The target is a nuclear transport factor 2 family protein from Bacteroidota.

Target sequence: MVETKIKEIWETYRACWSEANTAGRENKLNQIIAEDFEFYDPNIDLDGSQKLSDYMAQFQKDFPDCTFTITDFMIHHDRSLAHWDMVNSDKEVVGNGSDFAFYSDGKLKAVSSFFKES

Starting binder sequence: MRRLRRLVREAAWLLRWSFMYVRFAIAEGASDEEIEAAIRRARRFFRRQLRRLRRERRRERREER

In silico complex, binder last:
């Protein structure tokens, strides 16, 4: 998969964490998320774009003023590593971490999210 | 006192993040047993992350000297 496609998929994925319109978010995820998509962080795992969208909605309920900013993004062999900051409306970094992702057949296949302190 | 207030705010934010998983489980209709398990996981996660936060703040103080 070409790097520009990976970058486009990831930017769409990142933006969905801040997309409050449920139908719009689900439409975008259905375009980029593999049917057998898996998501892992330290406290949950889930599969499929619907459960991912529900989780993104819960994030937005709990943190309505927060967005994710990518501070570094590296790609090789249909994999990406994204370093991110969670930023509030005052531009303060309130959390950070890293996501390791796999891509297959033009889709985001899996994400493993790691949370660290700033 | 500024450092203590910063730590308290950061810990409160971290607590809210840690328990988002519990709120998600409730919203998805989890059983009482599943919610209790989610709470146990959230407490472990919070303790681990709070220890990391404290280490980072100690390092910052040493670097400022």
């Amino acid at each position: 998969m070409v790097e520009t496609k990976i970058k486009e998929i990831w930017e769409t994925y990142r933006a969905c964490w801040s997309e409050a319109n449920t139908a719009g978010r689900e439409n975008k995820l259905n375009q980029i998320i593999a049917e057998d998509f898996e998501f892992y962080d330290p406290n949950i795992d889930l599969d499929g774009s619907q459960k991912l969208s529900d989780y993104m909605a819960q994030f937005q309920k709990d943190f309505p003023d927060c967005t994710f900013t990518i501070t570094d993004f590296m790609i090789h062999h249909d994999r990406s590593l994204a370093h991110w900051d969670m930023v509030n409306s005052d531009k303060e970094v309130v959390g950070n971490g890293s996501d390791f992702a796999f891509y297959s057949d033009g889709k985001l296949k899996a994400v493993s999210s790691f949370f660290k302190e700033s | 006192m500024r450092r203590l207030r910063r730590l308290v705010r950061e810990a409160a934010w971290l607590l809210r993040w840690s328990f988002m998983y519990v709120r998600f489980a409730i919203a998805e209709g989890a059983s009482d047993e599943e919610i209790e398990a989610a709470i146990r996981r959230a407490r472990r996660f919070f303790r681990r992350q709070l220890r990391r936060l404290r280490r980072e703040r100690r390092r910052e103080r040493r670097e400022e000297r």

All structures and effects described here are computed by a predictive model, not measured.

The first variant carries R23S, which replaces an arginine in binder helix 1 that forms a salt bridge with target D62. It is predicted to bind more weakly than the starting sequence. The model cannot place it reliably, perhaps because the charge pair helps to locate the helix.

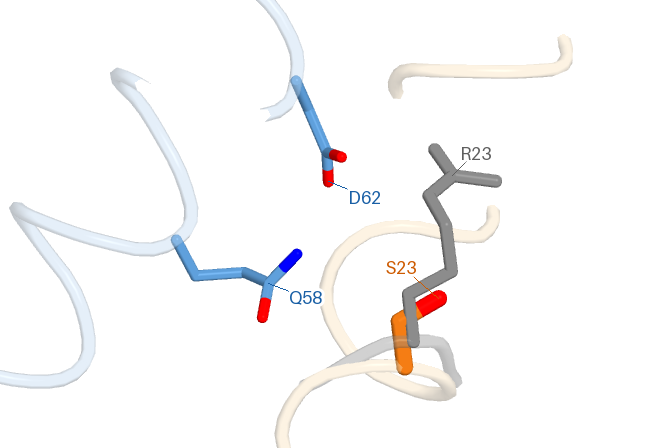
R23S beside target Q58 and D62, with the old side chain in gray, the new one in orange and target residues in blue. Dashes in these pictures mark polar contacts in a single prediction; a bond that most other predictions lack is treated as absent in the text.

R16K/E28Y alters two charged residues in helix 1. R16 lies against target F63 and meets D62 through a salt bridge and a backbone hydrogen bond, while E28 sits near the like charge of target D54. Predicted binding is weaker. No dependable pose emerges; lysine may be a poor substitute for arginine's branched tip, but either mutation could be responsible.

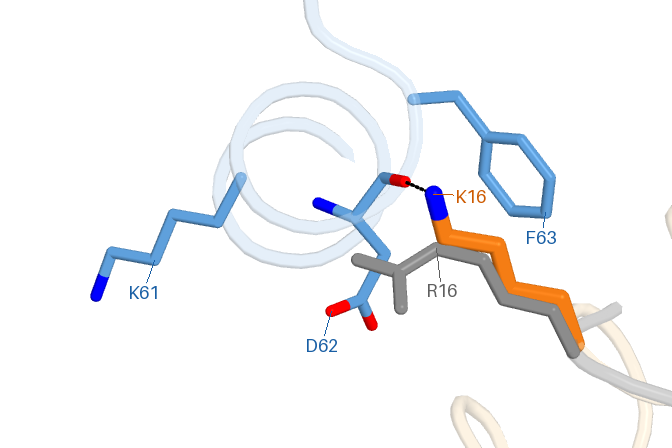
R16K with target K61, D62 and F63.

L14Q changes a helix 1 leucine that has no consistent contact with the target. This variant is predicted to bind more tightly and becomes the parent sequence. Q14 rests on target F115 and hydrogen bonds to the backbone of K116, which leucine's side chain cannot do. The binder also shifts: its E10 gains hydrogen bonds to target S118 and its W13 trades target F63 for W84, while its W17 and Y21 stop packing against target M86 and D41, respectively. The new polar anchors probably outweigh these losses.

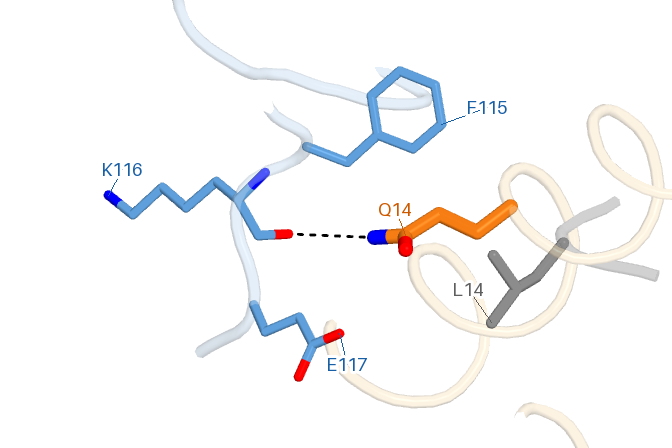
L14Q with target F115, K116 and E117.

F24Q replaces a helix 1 ring that lies across target I44, D54, Y55 and Q58. The variant is predicted to bind much more weakly. Its placement is uncertain, suggesting that this patch needs a broad aromatic surface that a flexible amide cannot supply.

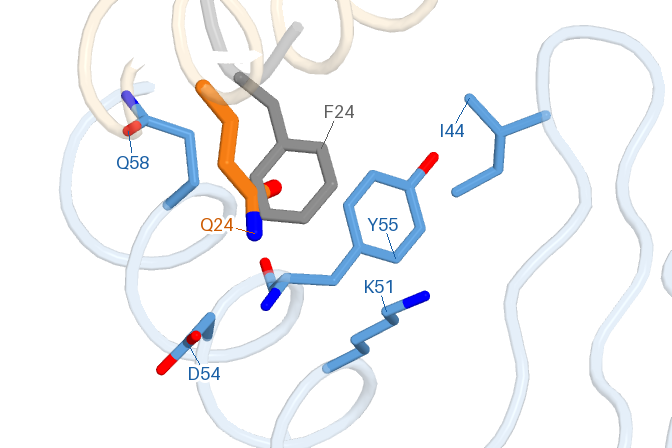
F24Q with target I44, K51, D54, Y55 and Q58.

In E10M/R52K, both original residues hydrogen bond to target S118, and R52, in helix 2, also packs and pairs with target E117. Predicted binding is essentially unchanged, and the parent sequence is retained. M10 settles against target G95 and S118, and K52 keeps the salt bridge, so new packing may offset the lost hydrogen bonds.

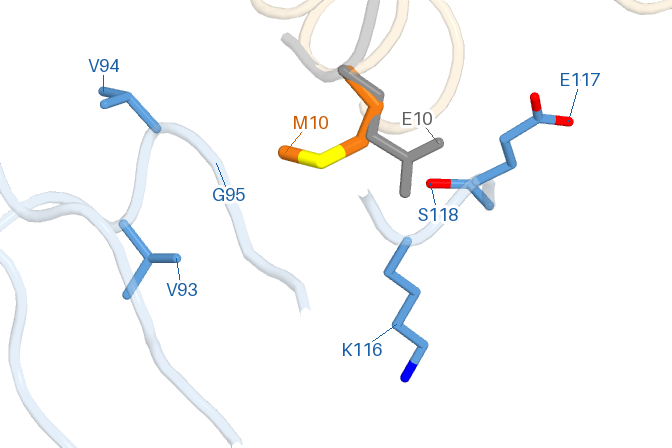
E10M near target V94, G95, E117 and S118.

M20I alters a helix 1 methionine nestled among target Y55, Q58, F59, D62 and F63. The model predicts far weaker binding and finds no convincing pose. Isoleucine is also hydrophobic, so the likely problem is shape: it is shorter and branches close to the backbone.

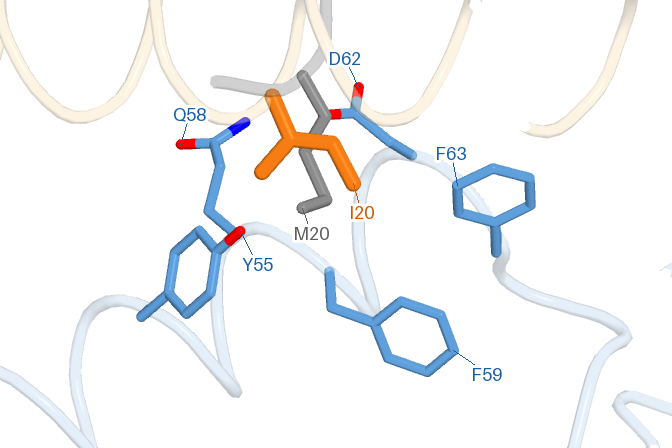
M20I among target Y55, Q58, F59, D62 and F63.

M20Y puts a ring in place of the same methionine. This variant is predicted to bind more weakly. Y20 keeps methionine's neighbors and adds a hydrogen bond to the backbone of target Y55, but binder E10 loses its hydrogen bonds to target S118, and binder W13 returns from target W84 to F63. The bulkier residue seems to fit only at a cost elsewhere.

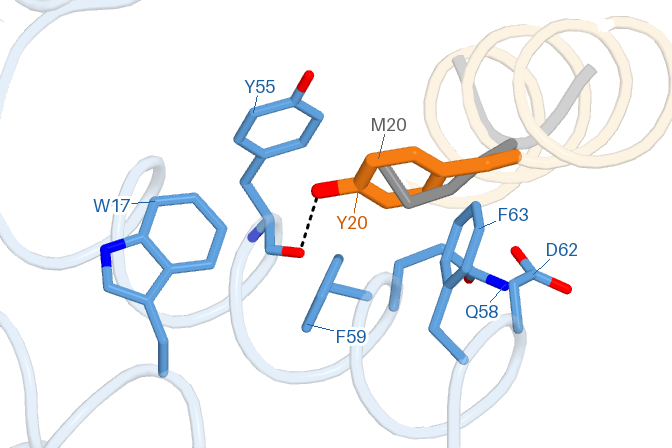
M20Y among target Y55, Q58, F59, D62 and F63.

W17L/Q49R changes both helices. Binder W17 hydrogen bonds to target D41 and Y55 and sits among the rings of Y55, F59, F63, F68 and F115, whereas binder Q49 only grazes target E117. Weaker binding is predicted. Of those rings, L17 reaches just F63 and F115, and it makes neither hydrogen bond. R49 stays peripheral, making the lost tryptophan the likelier cause.

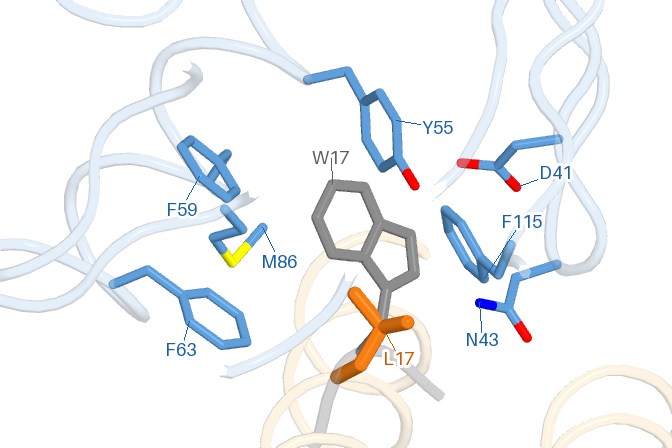
W17L with target D41, Y55, F59, F63 and F115.

W17G, on its own, removes that tryptophan from the aromatic cluster. The variant is predicted to bind more weakly. G17 scarcely meets target F63, and binder W13 leaves target W84 and M86 for F63, C66 and N88. Tryptophan probably suits position 17 because it combines a large ring with a hydrogen bond donor.

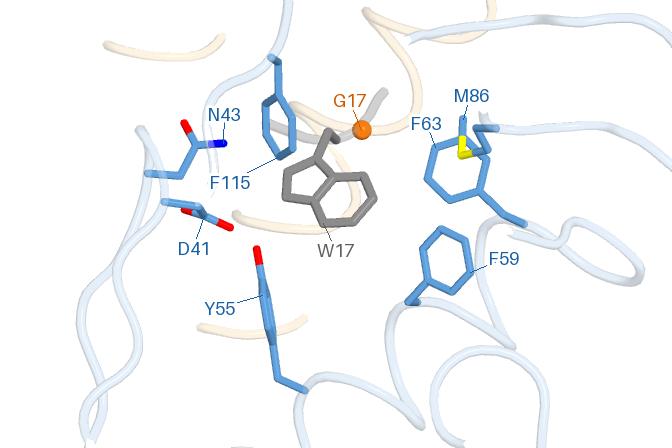
W17G with target D41, Y55, F59, F63 and F115.

F24H/R48G replaces the ring lying on target I44, D54, Y55 and Q58, together with a helix 2 arginine paired with target E117. Predicted binding weakens. H24 no longer reaches target I44, and G48 makes no lasting contact. The smaller ring, the missing salt bridge and glycine's tendency to loosen helices could each contribute.

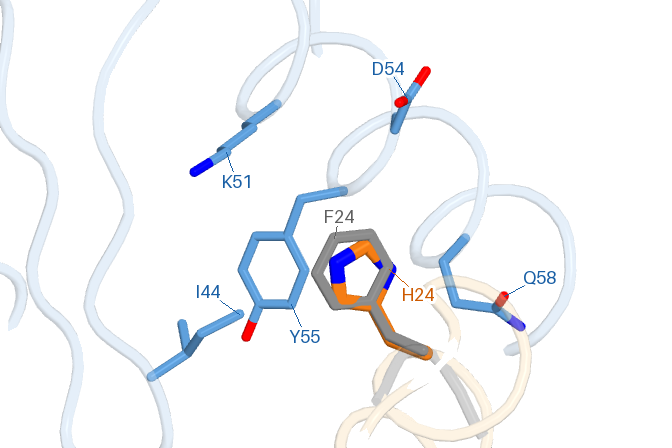
F24H with target I44, D54, Y55 and Q58.

R23K/R52P substitutes the arginines that form salt bridges with target D62 and E117, respectively. The variant is predicted to bind much more weakly, and its position on the target is unresolved. Proline may disrupt helix 2, so the result says little about lysine alone at position 23.

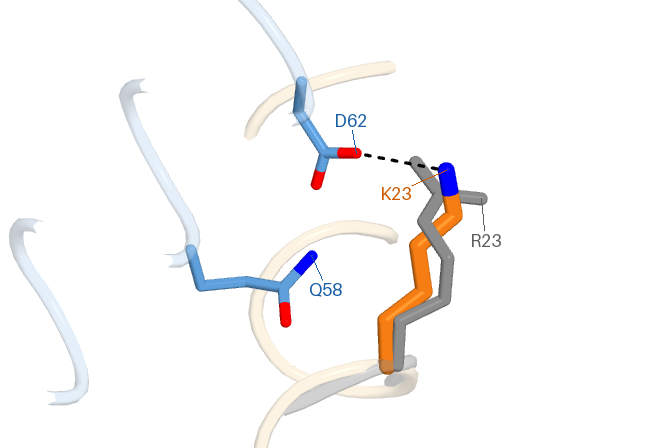
R23K beside target Q58 and D62.

R23V/F24Y changes the partner of target D62 and the adjacent ring that covers target I44 and Y55. Much weaker binding is predicted, with no trustworthy pose. Valine cannot form the salt bridge, an explanation consistent with R23S, but tyrosine's own effect cannot be separated here.

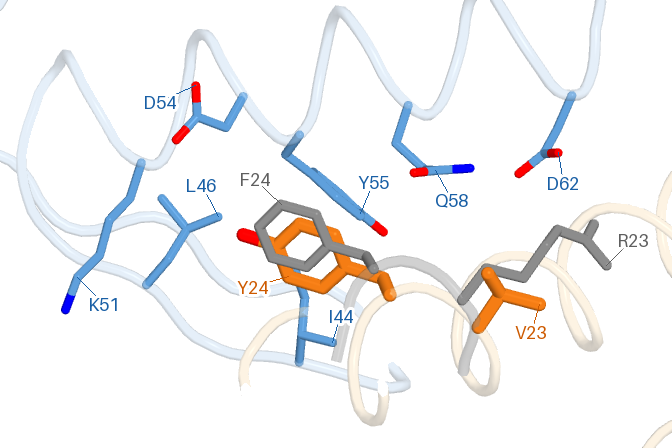
R23V/F24Y with target I44, K51, D54, Y55, Q58 and D62.

L7E/Q14N alters two helix 1 residues: L7 leans on target S118, and Q14 engages target F115 and the K116 backbone. Predicted binding falls sharply. E7 only brushes target S118, N14 has no stable contact, and binder E10, W13 and W17 lose hydrogen bonding as well. Asparagine may be too short to stand in for glutamine, although the new charge at position 7 could also matter.

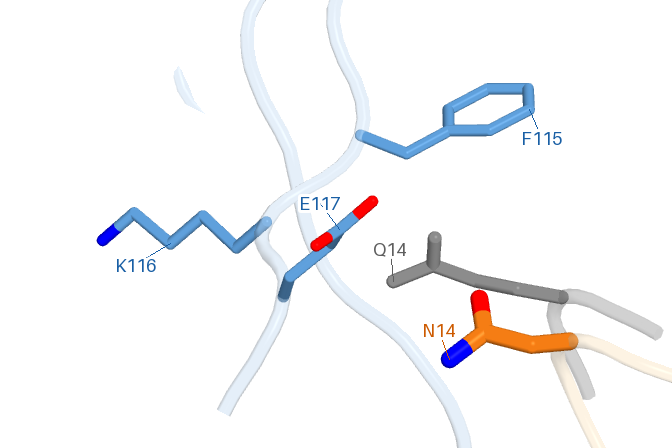
Q14N with target F115, K116 and E117.

M20G removes the side chain lying among target Y55, Q58, F59, D62 and F63. The variant is predicted to bind far more weakly and cannot be placed with confidence. Glycine presumably leaves this surface uncovered and makes helix 1 more flexible.

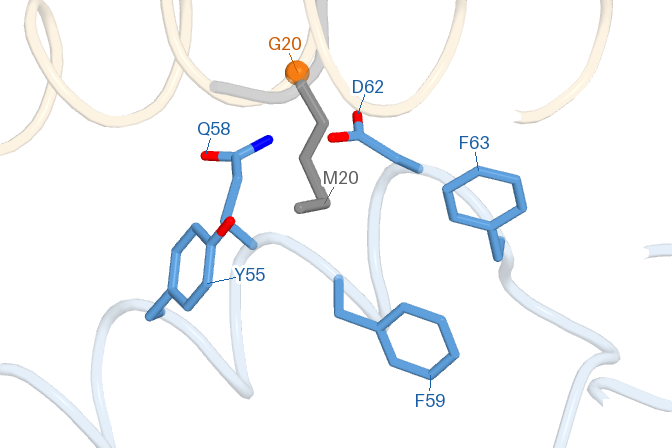
M20G among target Y55, Q58, F59, D62 and F63.

S18A/F24Y changes a helix 1 serine that just reaches target N43 and the ring on target I44, D54, Y55 and Q58. The variant is predicted to bind more tightly and becomes the parent sequence, retaining L14Q. Y24 preserves the ring's packing and adds a hydrogen bond to the backbone of target K51. A18 remains marginal to the interface but may stabilize the helix, so either mutation could help. The result also points toward valine as the liability in R23V/F24Y.

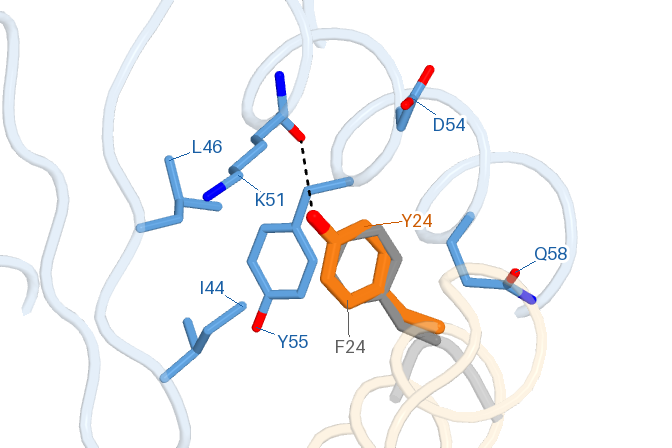
F24Y with target I44, K51, D54, Y55 and Q58.

R23S is now made in this parent sequence, where R23 still pairs with target D62. Binding is predicted to be much weaker. S23 makes only a glancing contact with target Q58, which suggests that the other interactions cannot make up for the salt bridge.

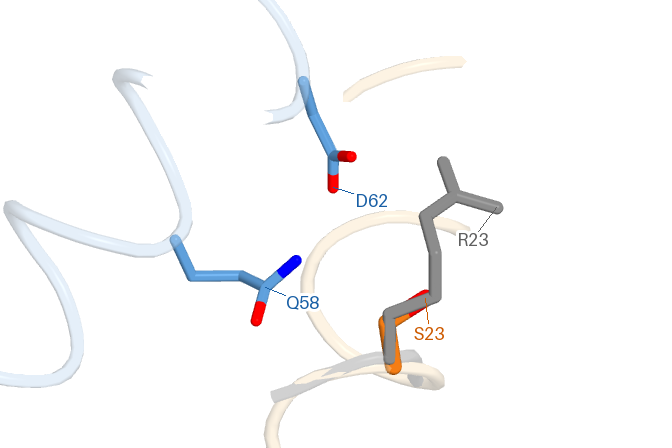
R23S beside target Q58 and D62.

Y21A trims a helix 1 tyrosine that rests against target N43 and I44. The model predicts tighter binding, and the mutation joins the parent sequence. A21 still touches target N43, while binder Y24 gains contact with target L46 and binder E28 with target D54. Removing the ring may let this end of the helix sit closer.

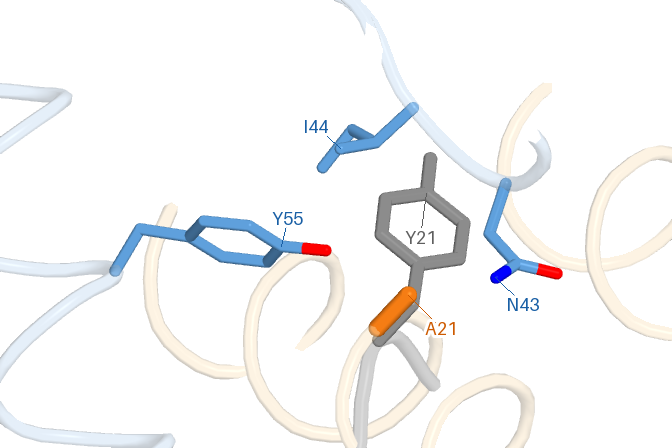
Y21A with target N43, I44 and Y55.

W13F/M20T replaces a helix 1 tryptophan lying on target W84, M86, V94, G95 and F115, along with the methionine beside target Y55, F59 and F63. The variant is predicted to bind more weakly. F13 keeps tryptophan's neighbors and adds target F63. T20 hydrogen bonds to target D62 but loses the aromatic contacts, and binder Q14 and W17 lose their hydrogen bonds. Threonine's short reach is a plausible cause, though neither mutation is tested alone.

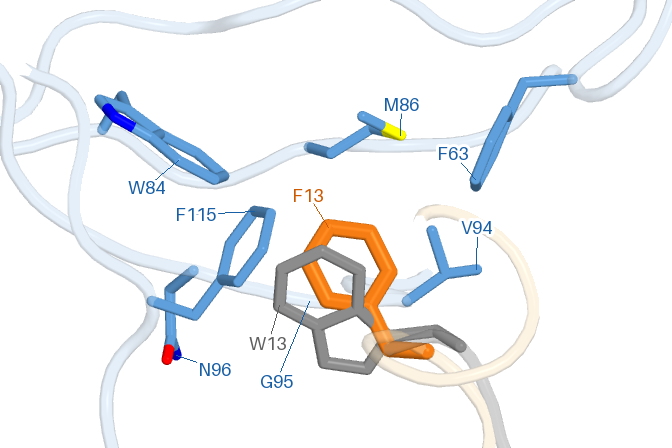
W13F with target F63, W84, M86, V94, G95 and F115.

The best design carries L14Q/S18A/Y21A/F24Y and is predicted to bind much more tightly than the starting sequence, with a confidently modelled interface.

Final binder sequence: MRRLRRLVREAAWQLRWAFMAVRYAIAEGASDEEIEAAIRRARRFFRRQLRRLRRERRRERREER

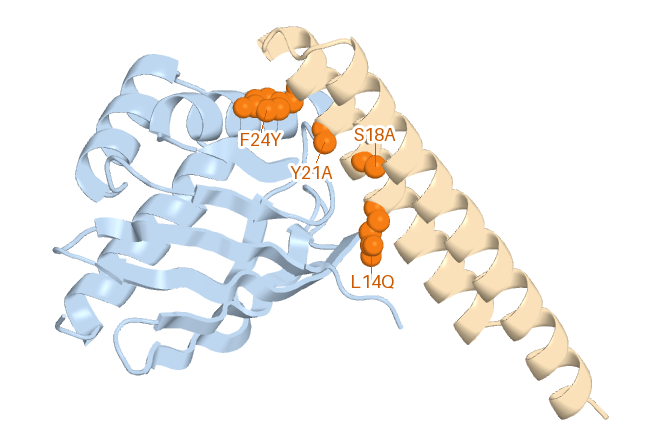
The final complex, with the target in pale blue, the binder in pale orange and side chains that differ from the start as orange spheres.

For this target, the predictions favor a binder whose first helix presents a row of large hydrophobic side chains. These are an aromatic ring at position 13 against the target's strands, tryptophan at 17 in its aromatic cluster, and long, unbranched methionine at 20 against its helix. Position 24 suits a six-membered ring, with tyrosine also reaching the backbone of target K51. Alanine is favored over tyrosine at 21 and is accommodated at 18.

Polar anchors flank this row, chiefly glutamine at 14 for the backbone of target K116 and arginine at 23 for target D62. Binder R16, near target D62, and R48, paired with target E117, seem worth keeping, although neither is tested alone, while positions 10 and 52 tolerate methionine and lysine together. The predictions disfavor shrinking residue 17, placing a short, branched or bulky residue at 20, and removing the charge at 23 or the ring at 24. On the less direct evidence of paired mutations, they also argue against shortening Q14 and against glycine or proline in helix 2.